Target, UPF0235 protein GX536_01095 from an Actinomycetes bacterium: MYKGAPAVGVRVSPGAKQSRVQGTIGGKLKVRVAAPPEAGRANAAVLSLMAAQLGLHVSSLDIVAGSSSRDKVIAFRGIDTAGLRMRLAEVVKEAGSSG

Starting antibody Fv: VH: QVQLVQSGAEVKKPGSSVKVSCKASGGSFSNLAISWVRQAPGQGLEWMGWIIFRHKIYNYAQKFQGRVIITADESSNTAYMELNSLKSEDTAVYYCAKLQRSPGSEDDYGIFTGLDIWGQGTMVTVSS VL: DIVLTQTPLSLPVSLGDQASISCRSSQSVDDKYPLPSLHWYLQKPGQSPKLLIYKISERASGVPDRFSGSGSGTDFTLKISRVEAEDLGVYFCSQNFGLRKRTFGAGTKLELK

Backbone model:
Amino acid sequence: MYKGAPAVGVRVSPGAKQSRVQGTIGGKLKVRVAAPPEAGRANAAVLSLMAAQLGLHVSSLDIVAGSSSRDKVIAFRGIDTAGLRMRLAEVVKEAGSSG
Amino acid sequence: QVQLVQSGAEVKKPGSSVKVSCKASGGSFSNLAISWVRQAPGQGLEWMGWIIFRHKIYNYAQKFQGRVIITADESSNTAYMELNSLKSEDTAVYYCAKLQRSPGSEDDYGIFTGLDIWGQGTMVTVSS
Amino acid sequence: DIVLTQTPLSLPVSLGDQASISCRSSQSVDDKYPLPSLHWYLQKPGQSPKLLIYKISERASGVPDRFSGSGSGTDFTLKISRVEAEDLGVYFCSQNFGLRKRTFGAGTKLELK
């Protein structure tokens, strides 16, 4: 949790052809993004990916740790922990189906 | 005025693939998002998937997982939908449609709004 | 997947009639998270669908004010206050709540008696 908002750890692989959630690793979400590795561009891509996949406004997400690291923590305003967990579970399930 | 222009009709044999293009023109596109929707003759609308051009963020309908590939070329404002292992039940008109941005109330990704501009449709006929 | 059930499937009218089309979803619209909603499209014969109403009640650009949308929870309605000849065709509801997926109702054909 970060300041009362639920938060999720994310492992980011930049430089992909397309952005997607790949699954989980060590209790974190594993994602790849179609953005160069520069922290600002990769960070924007990660926030956009997570907002689109979870059905949230991008403005309600913040990188609260690891802004210069591939291991980041994202806080989600406007959704409770149960709601976030449910949406993340569906996104992870769909990632296992691969497309 | 924004327009979506799709590639022409195709006749395909079962087991083959089709790739339909959808080019956006006539507007400024900072974060284009395109859905693909098909309509079998005399039937309703069936969503296939979407792509957001910036960062190539995509999602597919479960029914089409493993057979559909949706891609985008940001430099040409063109989306593509490829459907593999075609069967006769894939005979349909295939539409691309742009996700709208809600003025003043939504942020910059329109996957959660309506489809405000539709292409003319591409008839794909799968027959032996 | 969320199933949308439209009623009626066929709605015969005379020009000038009031028309009402129902769309019922298999799951409640969750307004706790800001984006999910329900939309309406009109497809005239030989044409692509066109957006009429988005986010339950918002008219798309160029849509006359005789069209209105309403509803909440599982029950949504499209009303046409005075049907004109250009309004004939098939009306689809569509939802995009839940996990960013879209489904469509089966359609309601608005046709002359």
């Amino acid at each position: 949790m970060y300041k009362g908002a639920p938060a999720v750890g994310v492992r980011v692989s930049p430089g992909a052809k397309q952005s997607r959630v790949q699954g989980t690793i060590g209790g974190k979400l594993k994602v790849r993004v179609a953005a160069p590795p520069e922290a600002g561009r990769a960070n924007a891509a990660v926030l956009s990916l997570m907002a689109a996949q979870l059905g949230l406004h991008v403005s309600s997400l913040d990188i609260v740790a690891g802004s210069s690291s591939r291991d980041k923590v994202i806080a989600f305003r406007g959704i409770d922990t149960a709601g976030l967990r449910m949406r993340l579970a569906e996104v992870v399930k769909e990632a296992g189906s691969s497309g | 005025q924004v327009q979506l222009v799709q590639s022409g009709a195709e006749v395909k044999k079962p087991g083959s693939s089709v790739k339909v293009s959808c080019k956006a023109s006539g507007g400024s596109f900072s974060n284009l998002a395109i859905s693909w929707v098909r309509q079998a003759p005399g039937q309703g609308l069936e969503w296939m998937g979407w792509i957001i051009f910036r960062h190539k963020i995509y999602n597919y309908a479960q029914k089409f997982q493993g057979r559909v590939i949706i891609t985008a070329d940001e430099s040409s404002n063109t989306a593509y939908m490829e459907l593999n292992s075609l069967k006769s039940e894939d005979t349909a008109v295939y539409y691309c449609a742009k996700l709208q941005r809600s003025p003043g109330s939504e942020d910059d990704y329109g996957i959660f709004t309506g489809l405000d501009i539709w292409g003319q449709g591409t008839m794909v006929t799968v027959s032996s | 997947d969320i199933v949308l059930t439209q009623t009626p499937l066929s709605l015969p009218v005379s020009l000038g009639d009031q028309a009402s089309i129902s769309c019922r979803s298999s799951q409640s619209v969750d307004d706790k998270y800001p984006l999910p909603s329900l939309h309406w499209y009109l497809q005239k014969p030989g044409q692509s669908p066109k957006l009429l109403i988005y986010k339950i009640s918002e008219r798309a650009s160029g849509v006359p004010d005789r069209f209105s949308g309403s509803g909440s929870g599982t029950d949504f309605t499209l009303k046409i206050s005075r049907v004109e000849a250009e309004d004939l065709g098939v009306y689809f509801c569509s939802q995009n709540f839940g996990l960013r997926k879209r489904t469509f109702g089966a359609g309601t054909k608005l046709e002359l008696k």

The site spans the target's loop and strand at Lys17 to Arg20, a helical face from Ala44 to Gln53, the stretch around His57, a loop at Ile79 and Asp80, and a helix bearing Arg87 and Glu94. Numbering is sequential along each chain. All structures and binding effects here come from modelling, and none is measured. The baseline is the best design so far, initially the starting Fv.

The first candidate changes heavy-chain tyrosine 109 to leucine and light-chain lysine 101 to glutamate. Tyr109 grazes target Ala52, and Lys101 forms a salt bridge with target Glu94. The pair is predicted to make the binder far less sticky, so the baseline stays. Leu109 packs on target Ser48, but Glu101 has no steady partner. Putting a negative charge where a positive one paired with Glu94 is a likely cost.

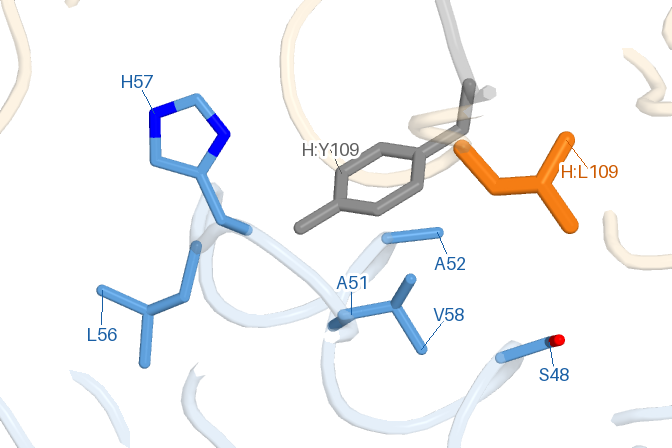
Heavy-chain tyrosine 109 to leucine near target Ser48 and Ala52, with the old side chain gray, the new one orange and target residues blue. Here and below, any dashes link polar atoms that lie close in one sampled model; the text follows the consensus of the predictions, so the two can differ.

The next candidate changes heavy-chain glutamate 106 to proline, light-chain tyrosine 33 to phenylalanine and light-chain lysine 101 to asparagine. Glu106 has no steady contact, Tyr33 packs on target Ile79 and hydrogen-bonds to Asp80, and Lys101 pairs with target Glu94. The result is modelled to grip less firmly and is dropped. Pro106 makes no contact, Phe33 packs on target Ile79 and Arg87 without the hydrogen bond, and Asn101 only brushes Glu94. Either lost polar interaction could matter.

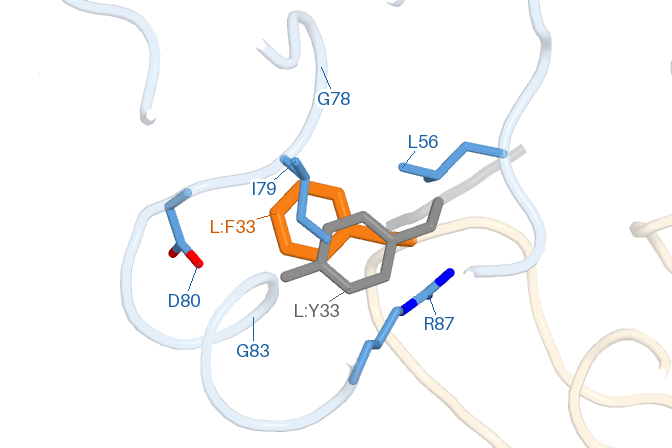
Light-chain tyrosine 33 to phenylalanine near target Ile79, Asp80 and Arg87.

Consider heavy-chain aspartate 107 to tyrosine, heavy-chain tyrosine 109 to isoleucine and light-chain proline 34 to asparagine. The first two old residues graze target Val58 and Ala52 respectively, and Pro34 has no steady contact. Predicted affinity is lowered, and the baseline stands. Only Tyr107 still brushes the target, while light-chain Arg100 shifts a hydrogen bond from the backbone of target Gln53 to that of Glu90. These contacts offer no clear explanation.

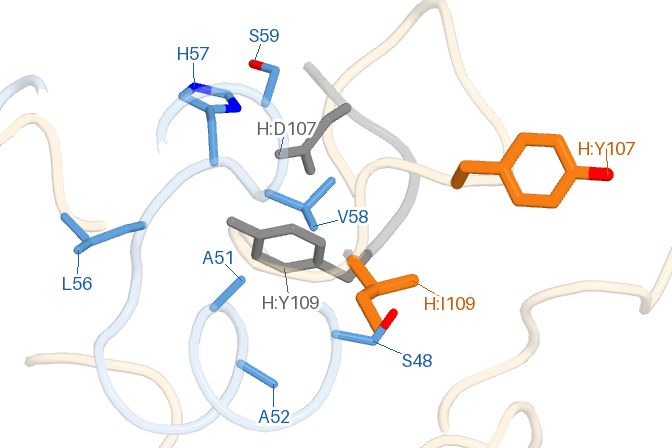
Heavy-chain tyrosine 109 to isoleucine and aspartate 107 to tyrosine near target Ala52 and Val58.

Another candidate changes heavy-chain histidine 55 to tyrosine and light-chain glycine 98 to tyrosine. His55 hydrogen-bonds through its backbone to target Ser19 and packs on Ala45, while Gly98 has no steady contact. With these changes the binder is expected to bind better, and both enter the baseline. Tyr55 keeps the Ser19 bonds and spreads over target Ala35, Ala44, Ala45 and Ser48, whose small side chains plausibly leave room for a broad ring. Tyr98 packs on target Arg87 and Glu90 and hydrogen-bonds to the backbone of Met86 and Arg87. Either tyrosine could supply the gain.

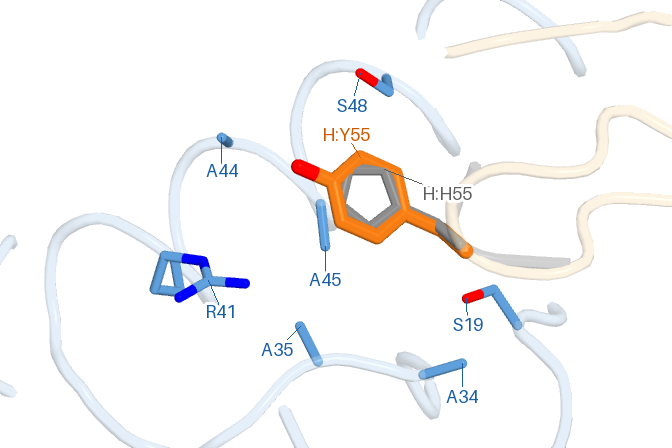
Heavy-chain histidine 55 to tyrosine near target Ser19, Ala35, Ala44, Ala45 and Ser48.

Next come heavy-chain tyrosine 55 to serine, heavy-chain aspartate 108 to threonine and light-chain arginine 100 to asparagine. Tyr55 covers the target's alanine patch, Asp108 hydrogen-bonds to target His57 and the Val58 backbone, and Arg100 skims target Ala52 and Gly55. The changes render the binder far less sticky in prediction and are discarded. No reliable bound arrangement emerges. Losing both the ring and the acidic group probably undermines separate footholds.

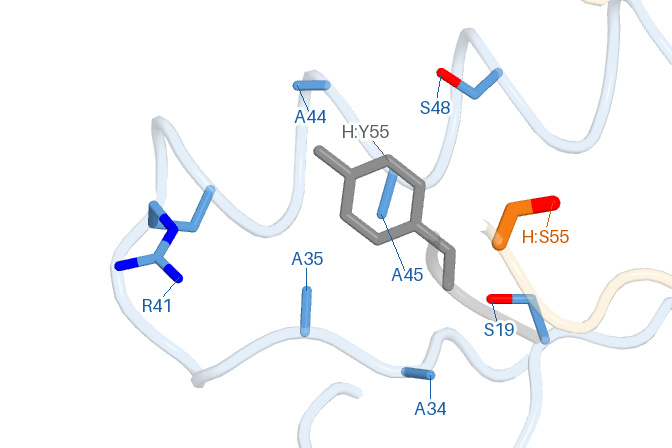
Heavy-chain tyrosine 55 to serine near target Ser19, Ala44 and Ala45.

In the light chain, a candidate changes aspartate 31 to serine and tyrosine 98 to alanine. Asp31 forms a salt bridge with target Arg87, and Tyr98 lies against target Arg87 and Glu90. The modelled grip is about as firm as before, so the baseline is kept. Ser31 loses contact, Ala98 merely brushes the target around Gln53, and light-chain Pro34 now packs on target His57. Both old side chains look dispensable, which suggests heavy-chain Tyr55 supplied the earlier gain.

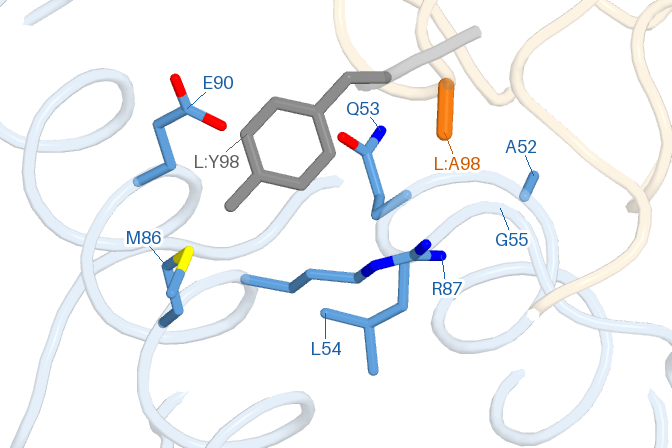
Light-chain tyrosine 98 to alanine near target Gln53, Arg87 and Glu90.

Take heavy-chain tyrosine 55 to lysine with heavy-chain isoleucine 57 to phenylalanine. Tyr55 rests on the target's alanines, and Ile57 packs on target Ser48 and Leu49. Computed affinity falls sharply, and neither change is kept. The complex cannot be modelled with confidence. Lysine may suit the largely nonpolar patch poorly, and phenylalanine may not fit where isoleucine sits against the helix.

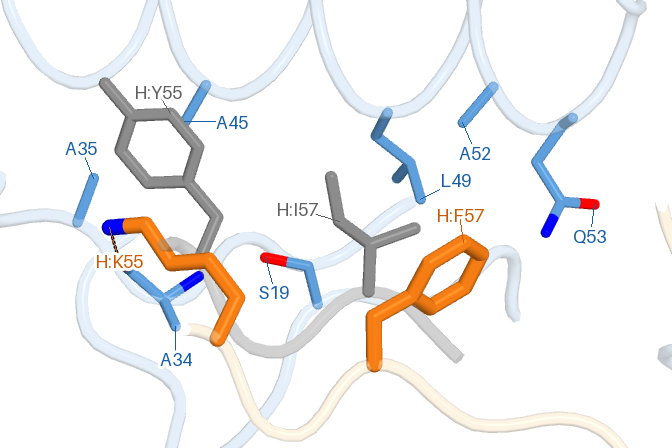
Heavy-chain tyrosine 55 to lysine and isoleucine 57 to phenylalanine near target Ala45, Leu49 and Ala52.

The following candidate changes heavy-chain glycine 110 to proline and light-chain tyrosine 33 to methionine. Gly110 skims target Ala51, Ala52, Gly55 and Leu56. Tyr33 packs along target Gly78 to Asp80 and hydrogen-bonds to Asp80. If both are made, binding is predicted to be far worse, so the baseline holds. The binder's placement becomes uncertain. Proline could distort a loop that runs close to the target, and methionine lacks tyrosine's ring and hydroxyl.

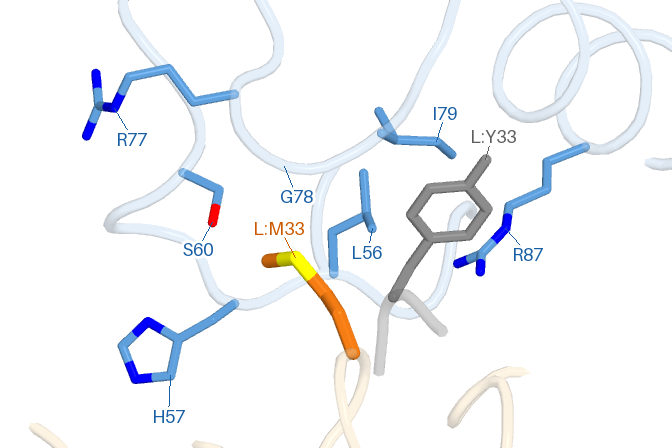
Light-chain tyrosine 33 to methionine near target Gly78, Ile79 and Arg87.

Two heavy-chain changes follow, isoleucine 57 to valine and glycine 110 to valine. Ile57 sits on target Ser48 and Leu49, and Gly110 passes close to target Ala52 and Gly55. They leave the binder much less sticky in the model and are set aside. No dependable complex is found. Valine may be too short at 57, too bulky at 110, or both.

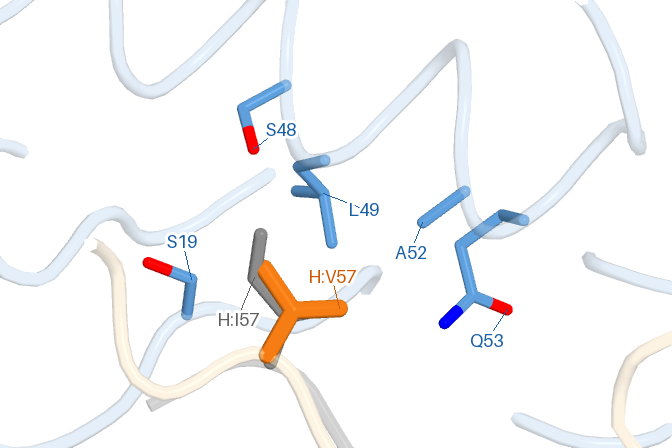
Heavy-chain isoleucine 57 to valine near target Ser48 and Leu49.

Another light-chain pair is aspartate 31 to glutamate and leucine 35 to serine. Asp31 pairs with target Arg87, and Leu35 has no steady contact. This yields a binder predicted to grip about as firmly, and the baseline is unchanged. Glu31 loses the salt bridge despite keeping the charge, and Ser35 grazes target Gly55. The bridge again appears to add little.

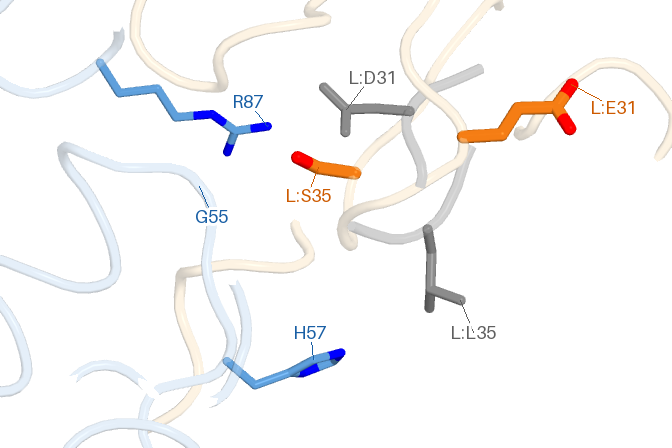
Light-chain leucine 35 to serine and aspartate 31 to glutamate near target Gly55, His57 and Arg87.

Consider heavy-chain tyrosine 58 to phenylalanine, heavy-chain isoleucine 111 to valine and light-chain tyrosine 98 to leucine. Tyr58 packs on target Gln18 and Arg20, with a backbone hydrogen bond to Gln53. Ile111 packs on target Gly55 and His57, and Tyr98 on target Arg87 and Glu90. Predicted affinity is raised, and all three join the baseline. Phe58 keeps its packing without the hydrogen bond, Val111 lies on target Leu56 and His57, and Leu98 has no steady contact. The smaller side chains may let the loops settle better, but no single change can be credited.

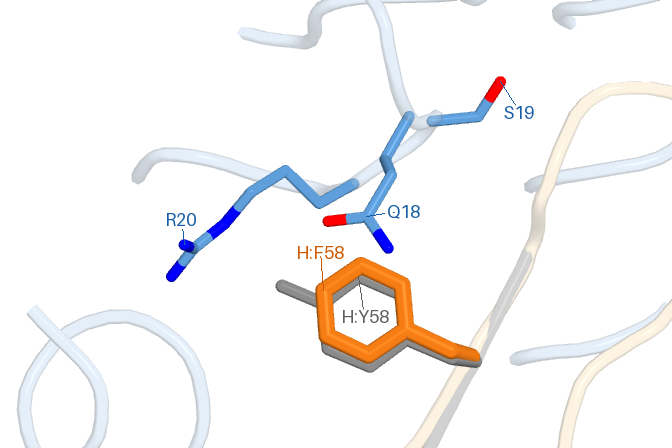
Heavy-chain tyrosine 58 to phenylalanine near target Gln18, Ser19 and Arg20.

The next candidate changes heavy-chain tyrosine 55 to asparagine, heavy-chain phenylalanine 58 to leucine and light-chain tyrosine 33 to tryptophan. Tyr55 covers the target's alanine patch, and Phe58 meets target Gln18 and Arg20. Tyr33 now packs on target Gly78 and Ile79, with a backbone hydrogen bond to Arg87. Binding is expected to be far worse, and the candidate is dropped. Asn55 retains only hydrogen bonding to target Ser19, Leu58 loses target Arg20, and Trp33 shifts onto target Leu56 and Ile79. Light-chain Lys101 also loses its salt bridge. Reduced aromatic packing by the heavy chain probably contributes.

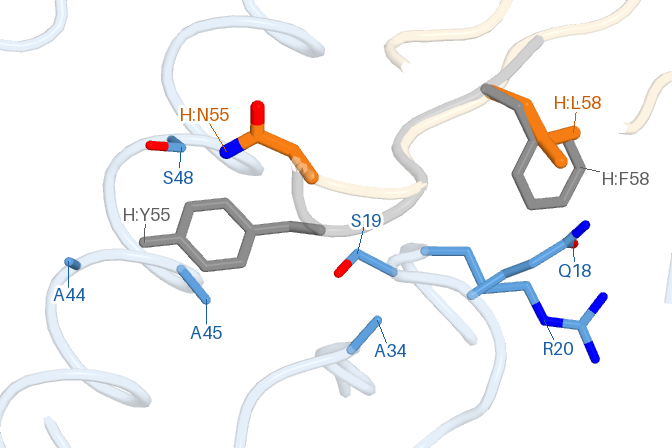
Heavy-chain tyrosine 55 to asparagine and phenylalanine 58 to leucine near target Gln18, Arg20 and Ala45.

Heavy-chain aspartate 108 to lysine comes with light-chain leucine 98 to tyrosine. Asp108 packs on and hydrogen-bonds to target His57, while Leu98 has no steady contact. The pair makes the binder less sticky in prediction and is not kept. Lys108 meets target His57 backbone to backbone and packs on Gly78, Tyr98 only skims the target near Arg87, and neighbouring contacts rearrange. His57 may prefer an acidic partner, though restoring Tyr98 could also cost something.

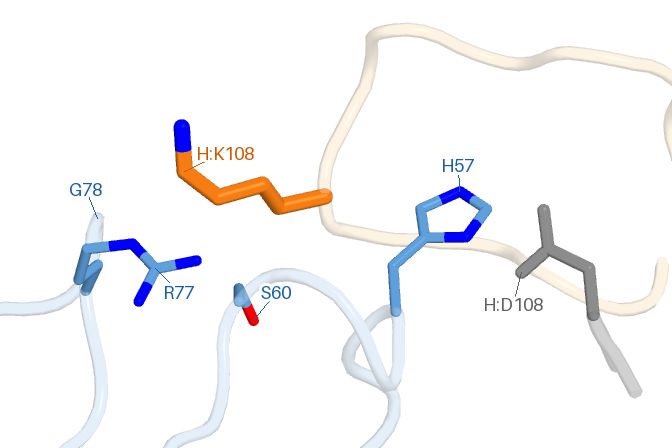
Heavy-chain aspartate 108 to lysine near target His57 and Gly78, with the old binder laid onto the new pose.

A further candidate changes heavy-chain glycine 110 to lysine and light-chain aspartate 31 to serine. Gly110 skims the target from Ala51 to Leu56, and Asp31 pairs with target Arg87. The computed grip is less firm, so the baseline remains. Ser31 loses the bridge, and Lys110 packs on and hydrogen-bonds to target His57, which heavy-chain Val111 no longer packs against. Since Ser31 was tolerated earlier, crowding by the lysine is the likelier cause.

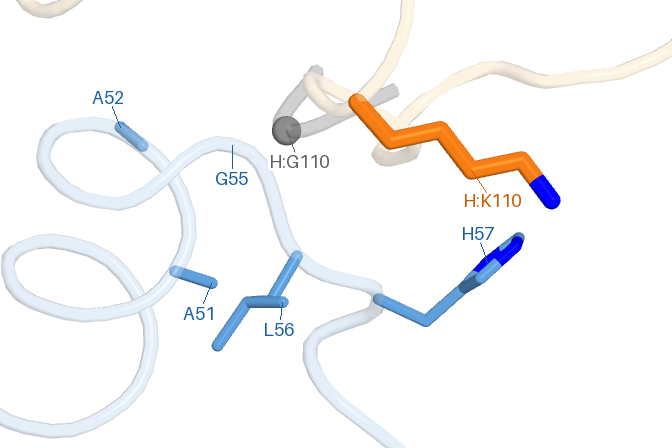
Heavy-chain glycine 110 to lysine near target Gly55, Leu56 and His57.

Take heavy-chain isoleucine 57 to methionine with light-chain aspartate 31 to glutamine and tyrosine 33 to methionine. The old residues rest, respectively, on target Ser48 and Leu49, on Arg87, and mainly on Gly78 and Ile79. Predicted affinity is greatly lowered, and the changes are discarded. The model settles on no trustworthy arrangement. Flexible methionines may fail to reproduce the shapes of the branched and aromatic side chains.

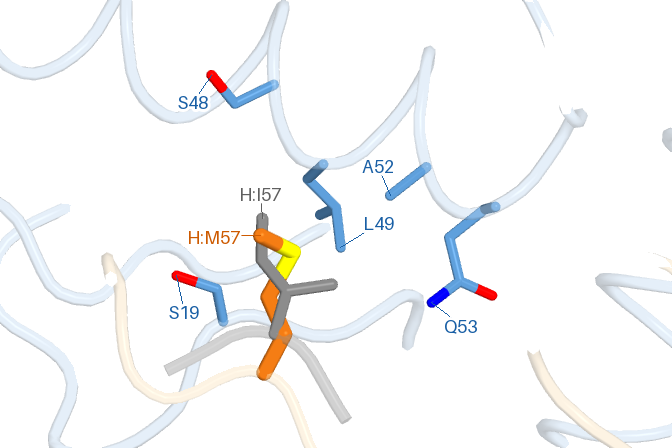
Heavy-chain isoleucine 57 to methionine near target Ser48, Leu49 and Ala52.

In the heavy chain, a candidate changes tryptophan 50 to tyrosine, tyrosine 55 to threonine and lysine 56 to serine. Trp50 packs on target Ala52, and Tyr55 on the target's alanine patch. Lys56 packs on target Gln18 and Ala34 and bonds backbone to backbone with Ser19. If these are made, the binder is predicted to bind far worse, and the baseline stays. Its position on the target is unresolved. Shrinking all three side chains probably strips too much packing from one loop.

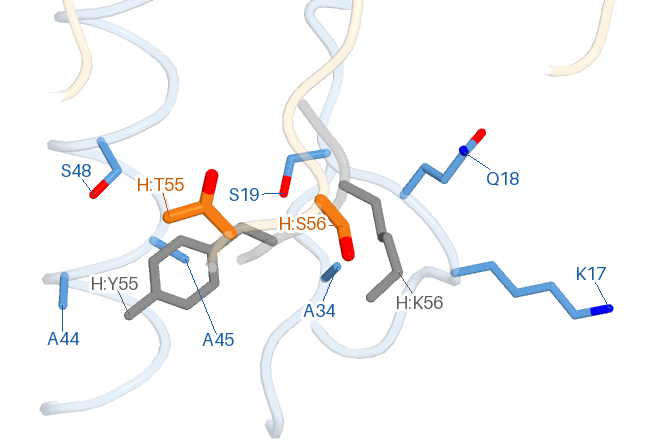
Heavy-chain tyrosine 55 to threonine and lysine 56 to serine near target Gln18, Ser19, Ala34 and Ala45.

The best design carries heavy-chain Tyr55, Phe58 and Val111 with light-chain Leu98. Its interface is modelled confidently, and it is predicted to bind far better than the start.

Final sequence: VH: QVQLVQSGAEVKKPGSSVKVSCKASGGSFSNLAISWVRQAPGQGLEWMGWIIFRYKIFNYAQKFQGRVIITADESSNTAYMELNSLKSEDTAVYYCAKLQRSPGSEDDYGVFTGLDIWGQGTMVTVSS VL: DIVLTQTPLSLPVSLGDQASISCRSSQSVDDKYPLPSLHWYLQKPGQSPKLLIYKISERASGVPDRFSGSGSGTDFTLKISRVEAEDLGVYFCSQNFLLRKRTFGAGTKLELK

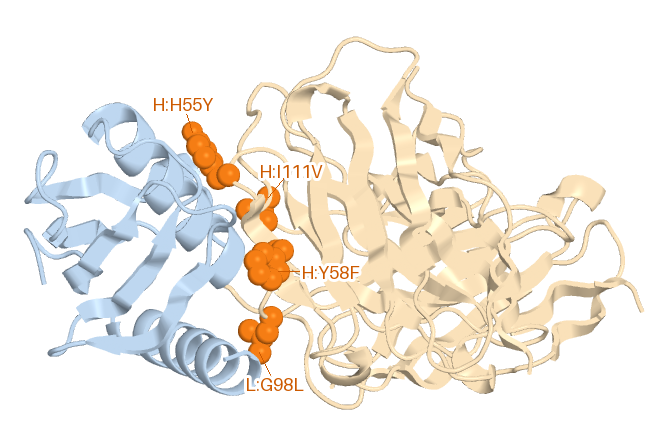
The final complex, with the target pale blue, the binder pale orange and side chains that differ from the start as orange spheres.

The predictions favor a heavy-chain loop that hydrogen-bonds through its backbone to target Ser19 and packs closely on either side. That means tyrosine at 55 over the target's alanines, isoleucine at 57 on target Ser48 and Leu49, and phenylalanine at 58 on target Gln18 and Arg20, with Trp50 and Lys56 retained. Near target His57, they favor heavy-chain Asp108, Gly110 and Val111. In the light chain, they favor Tyr33 against target Ile79 and a positive Lys101 facing target Glu94, while positions 31 and 98 are more forgiving.

They disfavor small polar or charged residues at heavy-chain 55, reshaping heavy-chain 57, adding a side chain at heavy-chain 110, and replacing light-chain Tyr33 or Lys101. Every candidate combines changes, so these preferences are inferred from recurring patterns.